# Nanobody edits against a bacterial HicA family toxin

The nanobody covered a largely helical surface of a bacterial type II toxin-antitoxin system HicA family toxin, where aromatic and aliphatic side chains lay among charged and polar ones.

Target sequence: MTSVEKLFDRFLNCPSGLRYVEIERVLIYVGFQKILAKGSHVKFKHCNLKSDLIIPVHGNDCKSFYKIYVAKIVKKLMYEKSKK

Starting nanobody: QVQLVESGGGLVQPGGSLRLSCAASGFSSSRFNMGWFRQDPGKEREFVAALLGNNIFTAYADSVKGRFTISRDNAKNTLYLQMNNPKPEDTAVYYCARLKKPGINVFNLRDVYWGQGTQVTVSS

A model of the two together, with the target as the first chain:
């Protein structure tokens, strides 16, 4: 079993290797709020993100390009704001 | 040269509060992920809290969530840990840490610069 800190590093390094539930755990860990959405979509909000993250989930998982996209957003937020 | 100097440790009663400070020099703390760790004698260092990016994300160990607050004053280049409602199990040496710049491998401790630590003792 991997601690959430190690899971966060796996998320940043290789997000496609995580299952949806692990992606959710990482997002909550760094302060995203899970918002219930209708159907197969799960929504996440964060005060420093202008648009909500929306992840379509089917059969307990989501497609890899959503995992990669979400990781890119998290990394971009950390990097762009650290320049200031 | 990089320096991290912790202060503000001491004896605190359960249910009280204490604020730890970490004065950073030799680098701009806003350009790095920063964190607090703690260690009991004979045990491994344990994650407590982190600021990821320039205060973009905050993360806390489950054991301190809701009681401790990490923050940073960029003008003073100083990292803080506000410890509210401390418990005897929070007794430890607390270390300020400069983690890697934003990117990957944030919690890989091989590349961390550590302060000297400040003792926090929560009386029973």
């Amino acid at each position: 079993m991997t601690s959430v800190e190690k899971l966060f590093d796996r998320f940043l390094n290789c997000p496609s290797g995580l299952r949806y539930v692990e992606i959710e755990r990482v997002l909550i860990y760094v302060g995203f709020q899970k918002i219930l959405a209708k159907g197969s979509h799960v929504k996440f909000k964060h005060c420093n993100l202008k648009s909500d993250l929306i992840i379509p989930v089917h059969g307990n998982d989501c497609k890899s390009f959503y995992k990669i996209y979400v990781a890119k957003i998290v990394k971009k937020l950390m990097y762009e704001k650290s320049k200031k | 040269q990089v320096q991290l100097v912790e202060s503000g440790g001491g004896l605190v009663q359960p249910g009280g509060s204490l604020r730890l400070s970490c004065a950073a020099s030799g680098f701009s703390s806003s350009r790095f992920n920063m964190g607090w760790f703690r260690q009991d004698p004979g045990k491994e260092r344990e994650f407590v809290a982190a600021l990821l990016g320039n205060n973009i994300f905050t993360a806390y160990a489950d054991s301190v969530k809701g009681r401790f607050t990490i923050s940073r004053d960029n003008a003073k280049n100083t990292l803080y840990l506000q410890m509210n409602n401390p418990k005897p199990e929070d007794t430890a040496v607390y270390y300020c840490a400069r983690l890697k710049k934003p990117g990957i491998n944030v919690f890989n401790l091989r590349d961390v610069y550590w302060g000297q630590g400040t003792q926090v003792t929560v009386s029973s």

All structures and outcomes described here were computed from models of the interface, and none was measured. Residues are numbered sequentially along each chain, without an antibody numbering scheme.

In the starting model, the binder's CDR3 lay against the target helix running from Glu5 to Asn13 and also reached Tyr29, Met78 and Ser82. CDR2 extended from target Phe8 and Tyr29 to Asn48 and the helix bearing Val74 to Lys81. Each design was compared with the current lead, initially the starting nanobody.

## CDR3 and the CDR1 edge

F107P, in CDR3, came out far behind in the prediction. Binder Phe107 had packed against target Glu5, Phe8, Asp9 and Tyr29, with a backbone hydrogen bond to Asp9. The variant could not be placed reliably, plausibly because proline removed the aromatic ring and constrained the backbone.

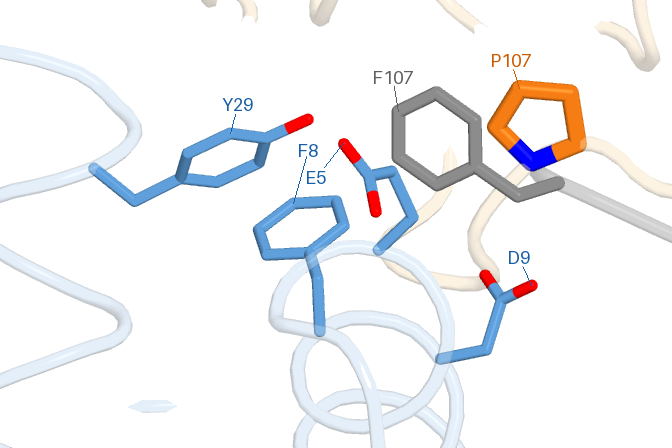
F107P is laid onto the earlier pose, with the old side chain gray, the new one orange and target Glu5, Phe8, Asp9 and Tyr29 blue. Each close-up shows one of several predicted models, with close polar atoms joined by dashes; only those that persist from model to model count as bonds in the text.

The CDR1 edit S30G also fell far behind. Binder Ser30 had only grazed target Ser82 and Lys84, yet the glycine design had no dependable pose. Such light contacts did not explain the loss, although glycine may have loosened the loop.

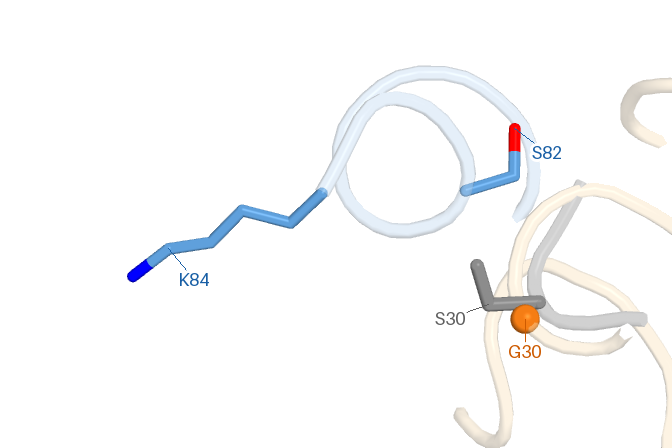
S30G is overlaid on the earlier pose beside target Ser82 and Lys84.

With S30T, the prediction was essentially unchanged. Threonine made no steady target contact, so serine's light touch on Ser82 and Lys84 appeared dispensable. The starting nanobody remained the current lead.

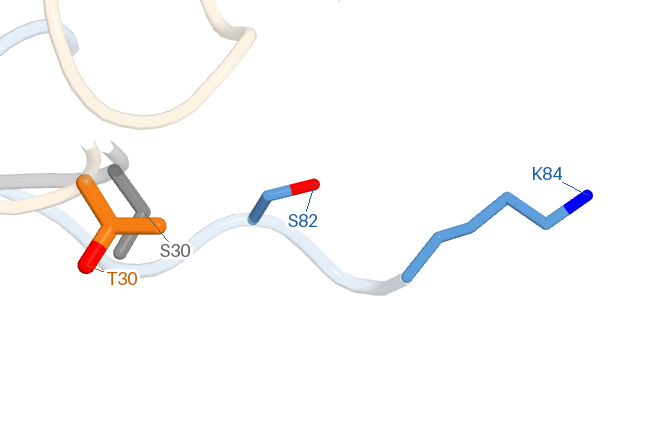
S30T is shown with target Ser82 and Lys84.

V106I, in CDR3, put the design far behind. Binder Val106 had rested on target Phe8 while its backbone hydrogen-bonded to Asp9. Isoleucine added only one carbon but left the binding mode uncertain, suggesting little spare room against this helix.

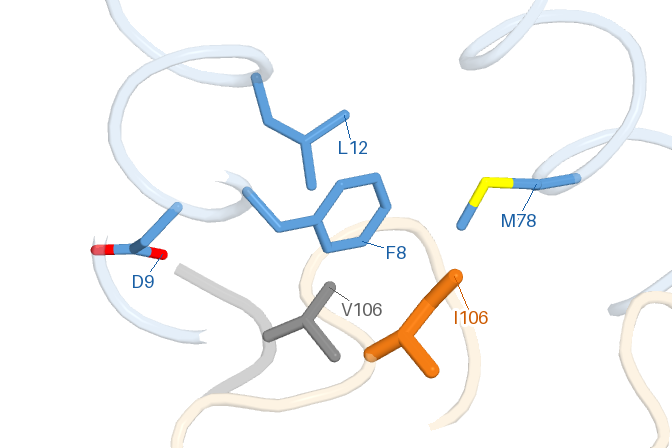
V106I is shown among target Phe8, Asp9, Leu12 and Met78.

The prediction placed N108L, further along CDR3, far behind the current lead. Binder Asn108 had only brushed target Asp9, and the leucine design found no reliable pose. That slight contact did not account for so large an effect.

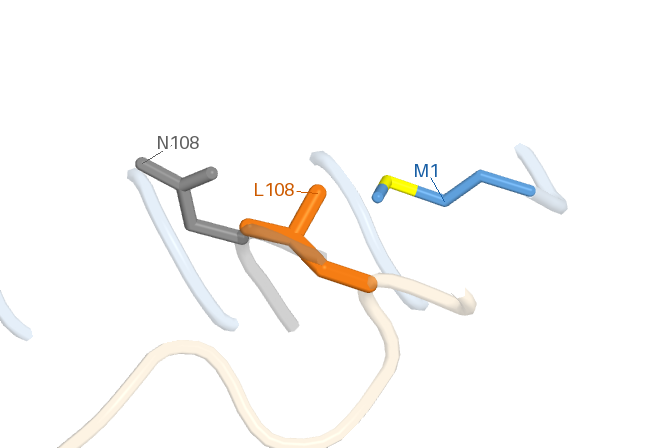
N108L is shown with target Met1.

## CDR2 at target Tyr29 and Lys81

A59Y came out far behind. The methyl group of binder Ala59 had sat against target Tyr29, whereas the tyrosine design could not be positioned with confidence. A large ring was probably too much for this site.

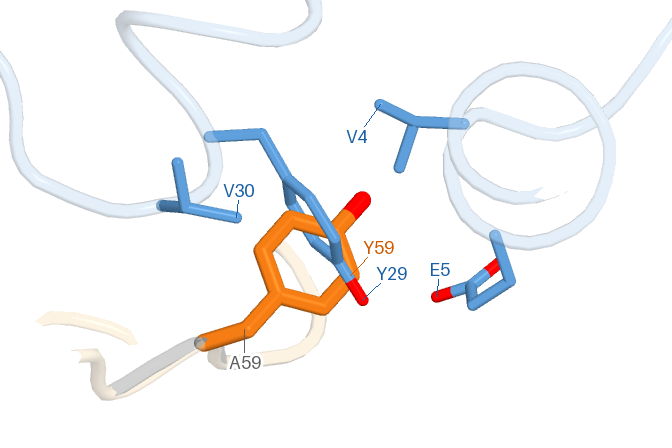
A59Y is laid onto the earlier pose near target Val4, Glu5, Tyr29 and Val30.

N54L finished behind in the prediction. Binder Asn54 had packed against target Lys81 and hydrogen-bonded to its backbone. Leucine is similar in size but has no side-chain group able to form that bond, which may explain why no convincing pose emerged.

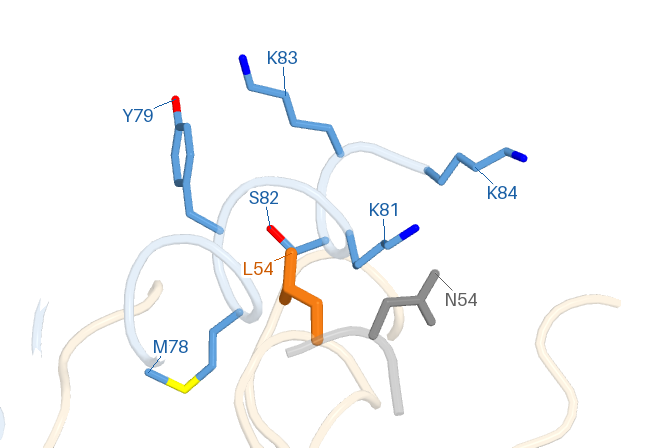
N54L is overlaid on the earlier pose near target Met78, Lys81 and Ser82.

## CDR3 along the N-terminal helix

V106R left the design far behind the current lead. Valine's packing on target Phe8 and backbone bond to Asp9 gave way to an unresolved binding mode. Although arginine could in principle pair with nearby acidic residues, its bulk presumably met the same space limit as isoleucine.

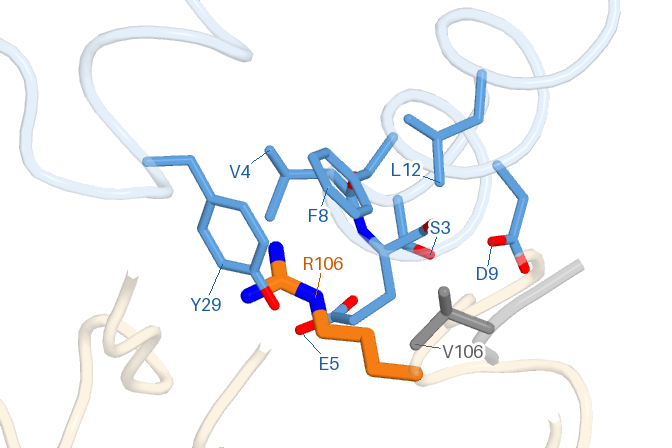
V106R is laid onto the earlier pose near target Glu5, Phe8, Asp9 and Tyr29.

I104P came out about level in the prediction and was not carried forward. Binder Ile104 had packed against target Leu12 and Asn13, while proline only skimmed these residues and Tyr79. Its rigid, nonpolar ring may have offset the lighter packing by steadying the loop.

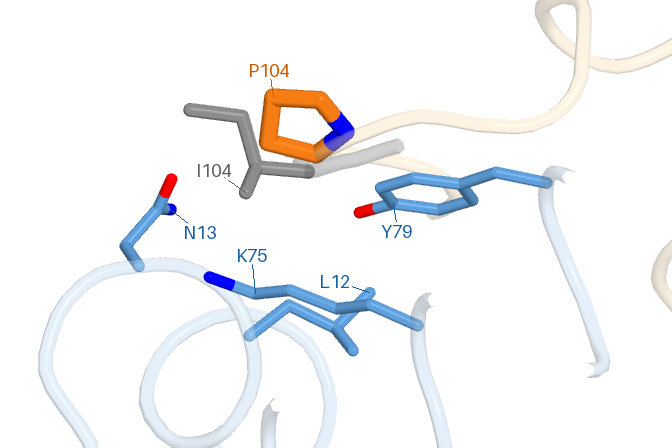
I104P is shown with target Leu12, Asn13, Lys75 and Tyr79.

F107Y dropped far behind. Tyrosine kept the ring that had met target Glu5, Phe8, Asp9 and Tyr29, but the design had no trustworthy pose. The added hydroxyl may have lacked either room or a hydrogen-bonding partner.

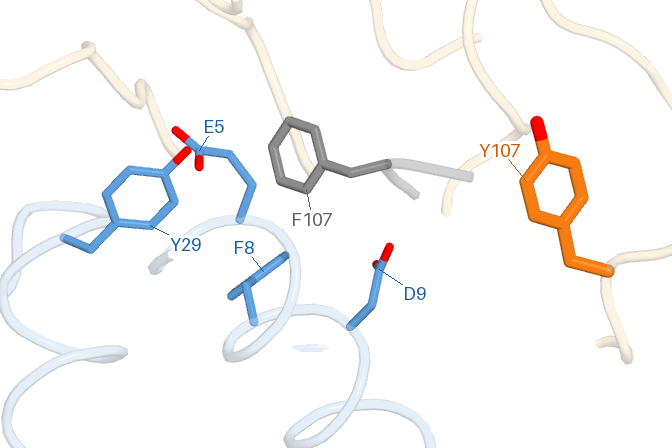
F107Y is overlaid on the earlier pose among target Glu5, Phe8, Asp9 and Tyr29.

F107H likewise came out far behind. With the smaller, more polar histidine, no reliable arrangement replaced phenylalanine's contacts. Together with proline and tyrosine, this suggested that the site beside target Phe8 and Tyr29 preferred a wholly nonpolar aromatic ring.

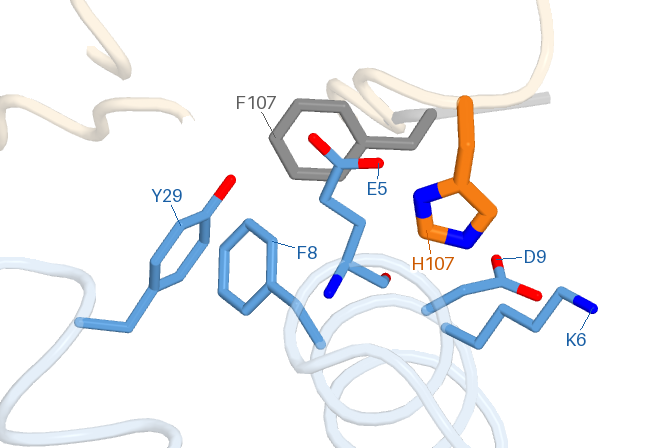
F107H is shown with target Glu5, Lys6, Phe8, Asp9 and Tyr29.

## The patch at target Tyr29 and Val30

A59V, in CDR2, came out ahead in the prediction and became the current lead. Where alanine had reached only target Tyr29, valine packed against both Tyr29 and Val30, apparently filling a space too small for tyrosine. Elsewhere, binder Asn108 gained a backbone hydrogen bond to target Asp9, and the binder's framework residue Phe47 lost its packing on Tyr29.

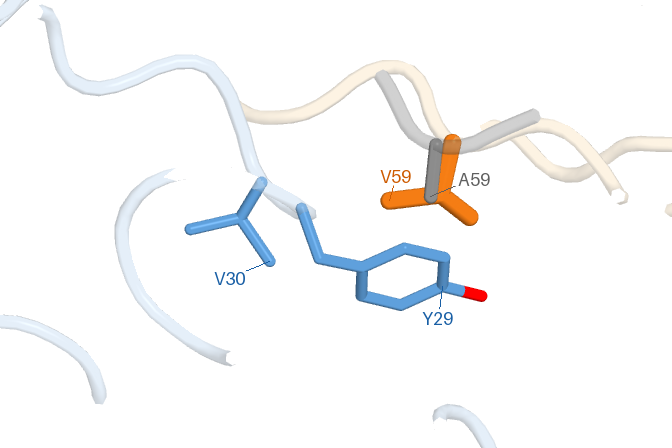
A59V is shown beside target Tyr29 and Val30.

Against this lead, V59T fell far behind. Threonine has nearly the shape of valine but would present a hydroxyl where a methyl had faced target Tyr29 and Val30. The pose became uncertain, consistent with a patch that favored nonpolar character as well as modest size.

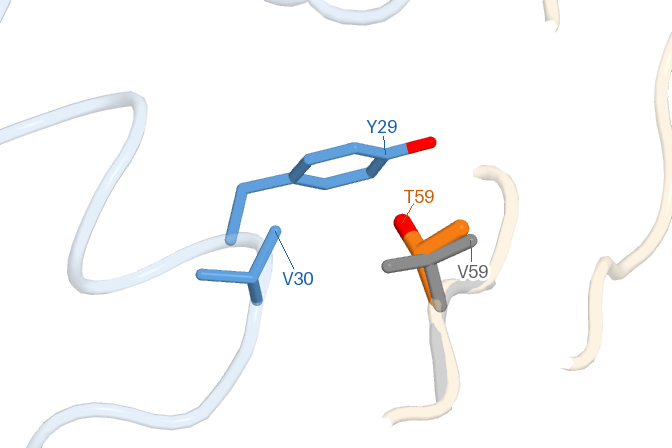
V59T is laid onto the earlier pose beside target Tyr29 and Val30.

## CDR3 from target Phe8 to Asn13

V106T moved the design ahead and was carried forward with A59V. Threonine kept the packing on target Phe8 and the backbone bond to Asp9. Binder Leu52 gained packing on target Met78, while binder Asn108 lost its backbone bond to Asp9. Unlike isoleucine and arginine, threonine preserved valine's size, which probably let it fit, but the contacts did not clearly explain its advantage.

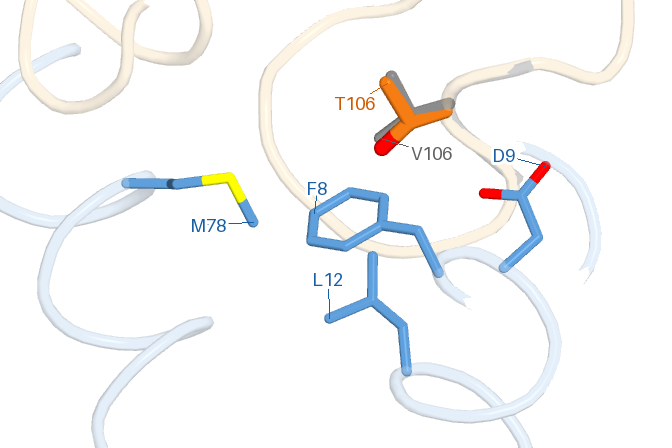
V106T is shown among target Phe8, Asp9, Leu12 and Met78.

T106H came out far behind in the prediction. Histidine retained the contacts with target Phe8 and Asp9 and added Met78, and binder Asn54 gained packing on target Lys81. However, binder Leu52 lost Met78, and binder Phe107 no longer packed against Asp9 or Tyr29. The larger ring seemed to gain its contact by disturbing its neighbors.

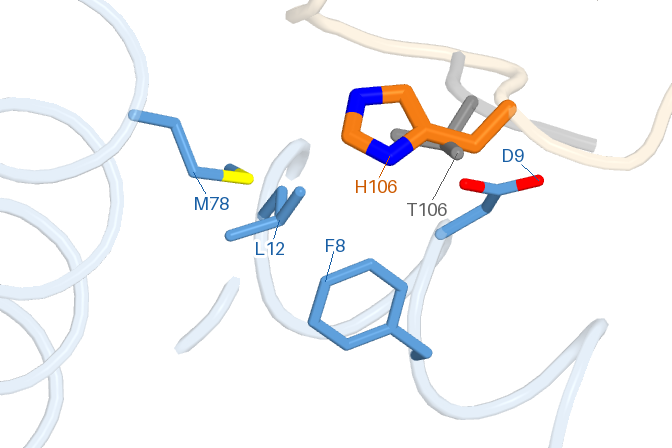
T106H is shown with target Phe8, Asp9, Leu12 and Met78.

N105H trailed the current lead. Both asparagine and histidine at this binder position hydrogen-bonded to target Asn13, so the contacts left the difference unexplained.

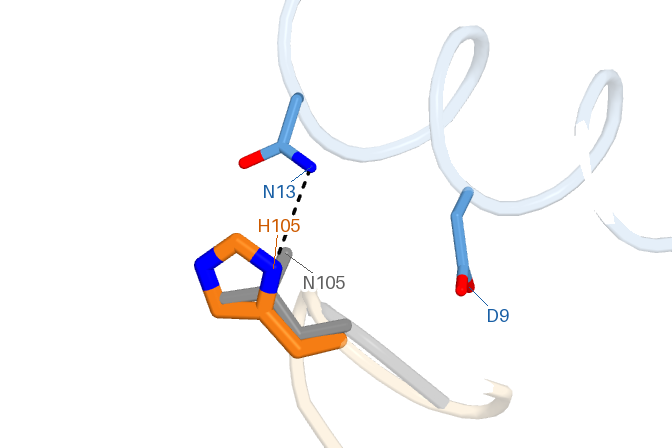
N105H is shown beside target Asp9 and Asn13.

The prediction also put I104Q behind. Isoleucine's packing on target Leu12 and Asn13 dwindled to a glancing contact with Leu12, although binder Asn105 gained packing on target Asp9 and binder Asn108 regained its backbone bond there. Since proline had been tolerated with similarly light contacts, glutamine's polarity or flexibility was a likelier cause than lost packing alone.

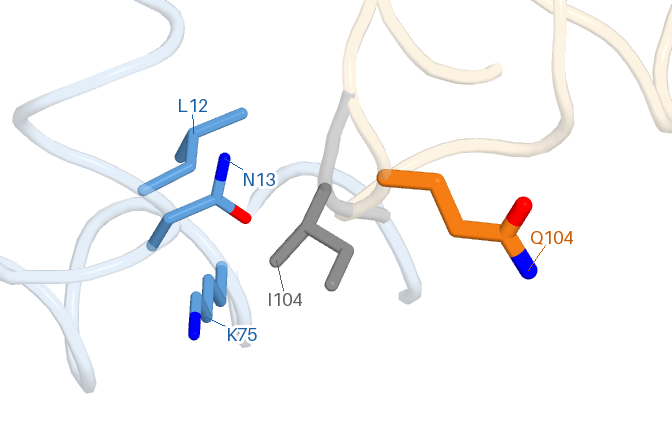
I104Q is shown with target Leu12, Asn13 and Lys75.

## CDR2 and CDR1 near the target's C-terminus

I56L, in CDR2, came out ahead and joined A59V+V106T in the current lead. Isoleucine had packed against target Asn48, Leu77 and Lys81. Leucine kept the backbone hydrogen bond to Asn48 and packed against Leu49, Leu77, Met78 and Lys81. Branching further from the backbone may have suited this hydrophobic surface better. Nearby, binder Asn54 gained packing on target Lys81, while binder Leu52 and Phe57 lost their contacts with Met78 and Leu77, respectively.

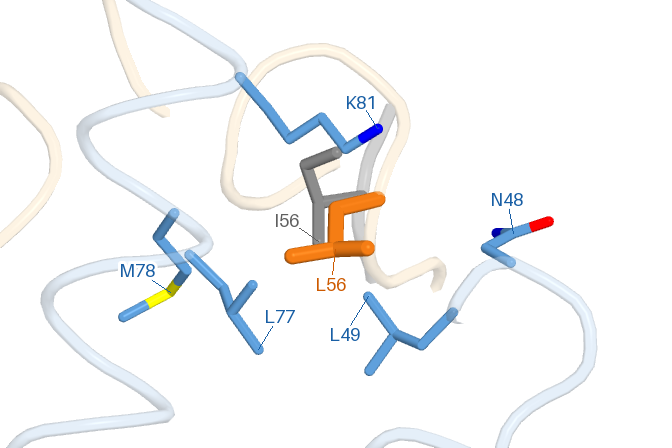
I56L is shown among target Asn48, Leu49, Leu77, Met78 and Lys81.

S28W, in CDR1, landed far behind in the prediction. Binder Ser28 had made no consistent contact with the target, and the tryptophan design could not be placed reliably. No lost contact at this position explained the result, though the bulky ring might have altered the loop.

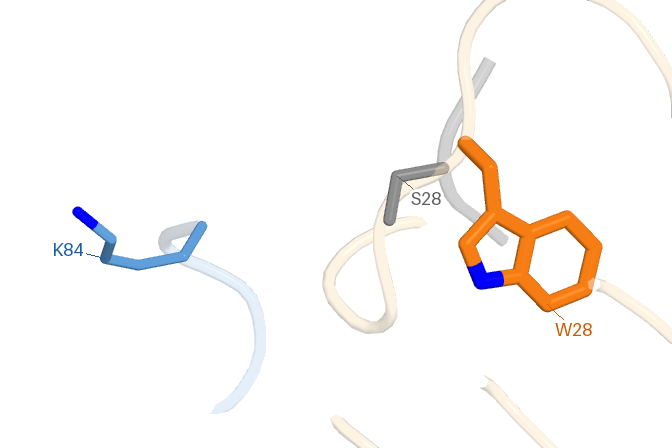
S28W is overlaid on the earlier pose with target Lys84.

## The whole interface

The best design, I56L+A59V+V106T, came out far ahead of the starting nanobody and had a confidently predicted interface.

Final nanobody: QVQLVESGGGLVQPGGSLRLSCAASGFSSSRFNMGWFRQDPGKEREFVAALLGNNLFTVYADSVKGRFTISRDNAKNTLYLQMNNPKPEDTAVYYCARLKKPGINTFNLRDVYWGQGTQVTVSS

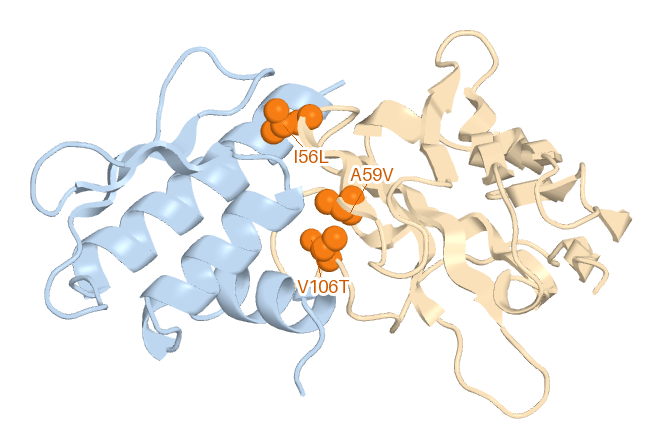
The final complex shows the target in pale blue, the binder in pale orange and the side chains changed by I56L+A59V+V106T as orange spheres.

The predictions favored closely fitted hydrophobic side chains in the binder's CDR2: leucine at 56 against target Leu49, Leu77 and Met78, and valine at 59 against Tyr29 and Val30. Binder Phe57 covered target Val30, Phe32, His46, Val74 and Met78, though it was never edited and its importance was inferred from contacts alone. In CDR3, the target's Phe8 and Asp9 were best served by phenylalanine at binder position 107 and a compact residue, preferably threonine, at 106, each with a backbone bond to Asp9. Position 104 accepted nonpolar isoleucine or proline beside target Leu12.

Around this core, the predictions favored keeping binder Asn54 for the backbone of target Lys81, Asn105 for target Asn13, and Asn108 beside target Asp9. Binder Ser30, hydrogen-bonded to the backbone of target Lys84 in the final model, had earlier tolerated threonine. The changes to avoid were anything larger than valine at 106, a polar or bulky group at 59, proline or a polar ring at 107, glutamine at 104, and glycine at 30 or tryptophan at 28 on the CDR1 edge.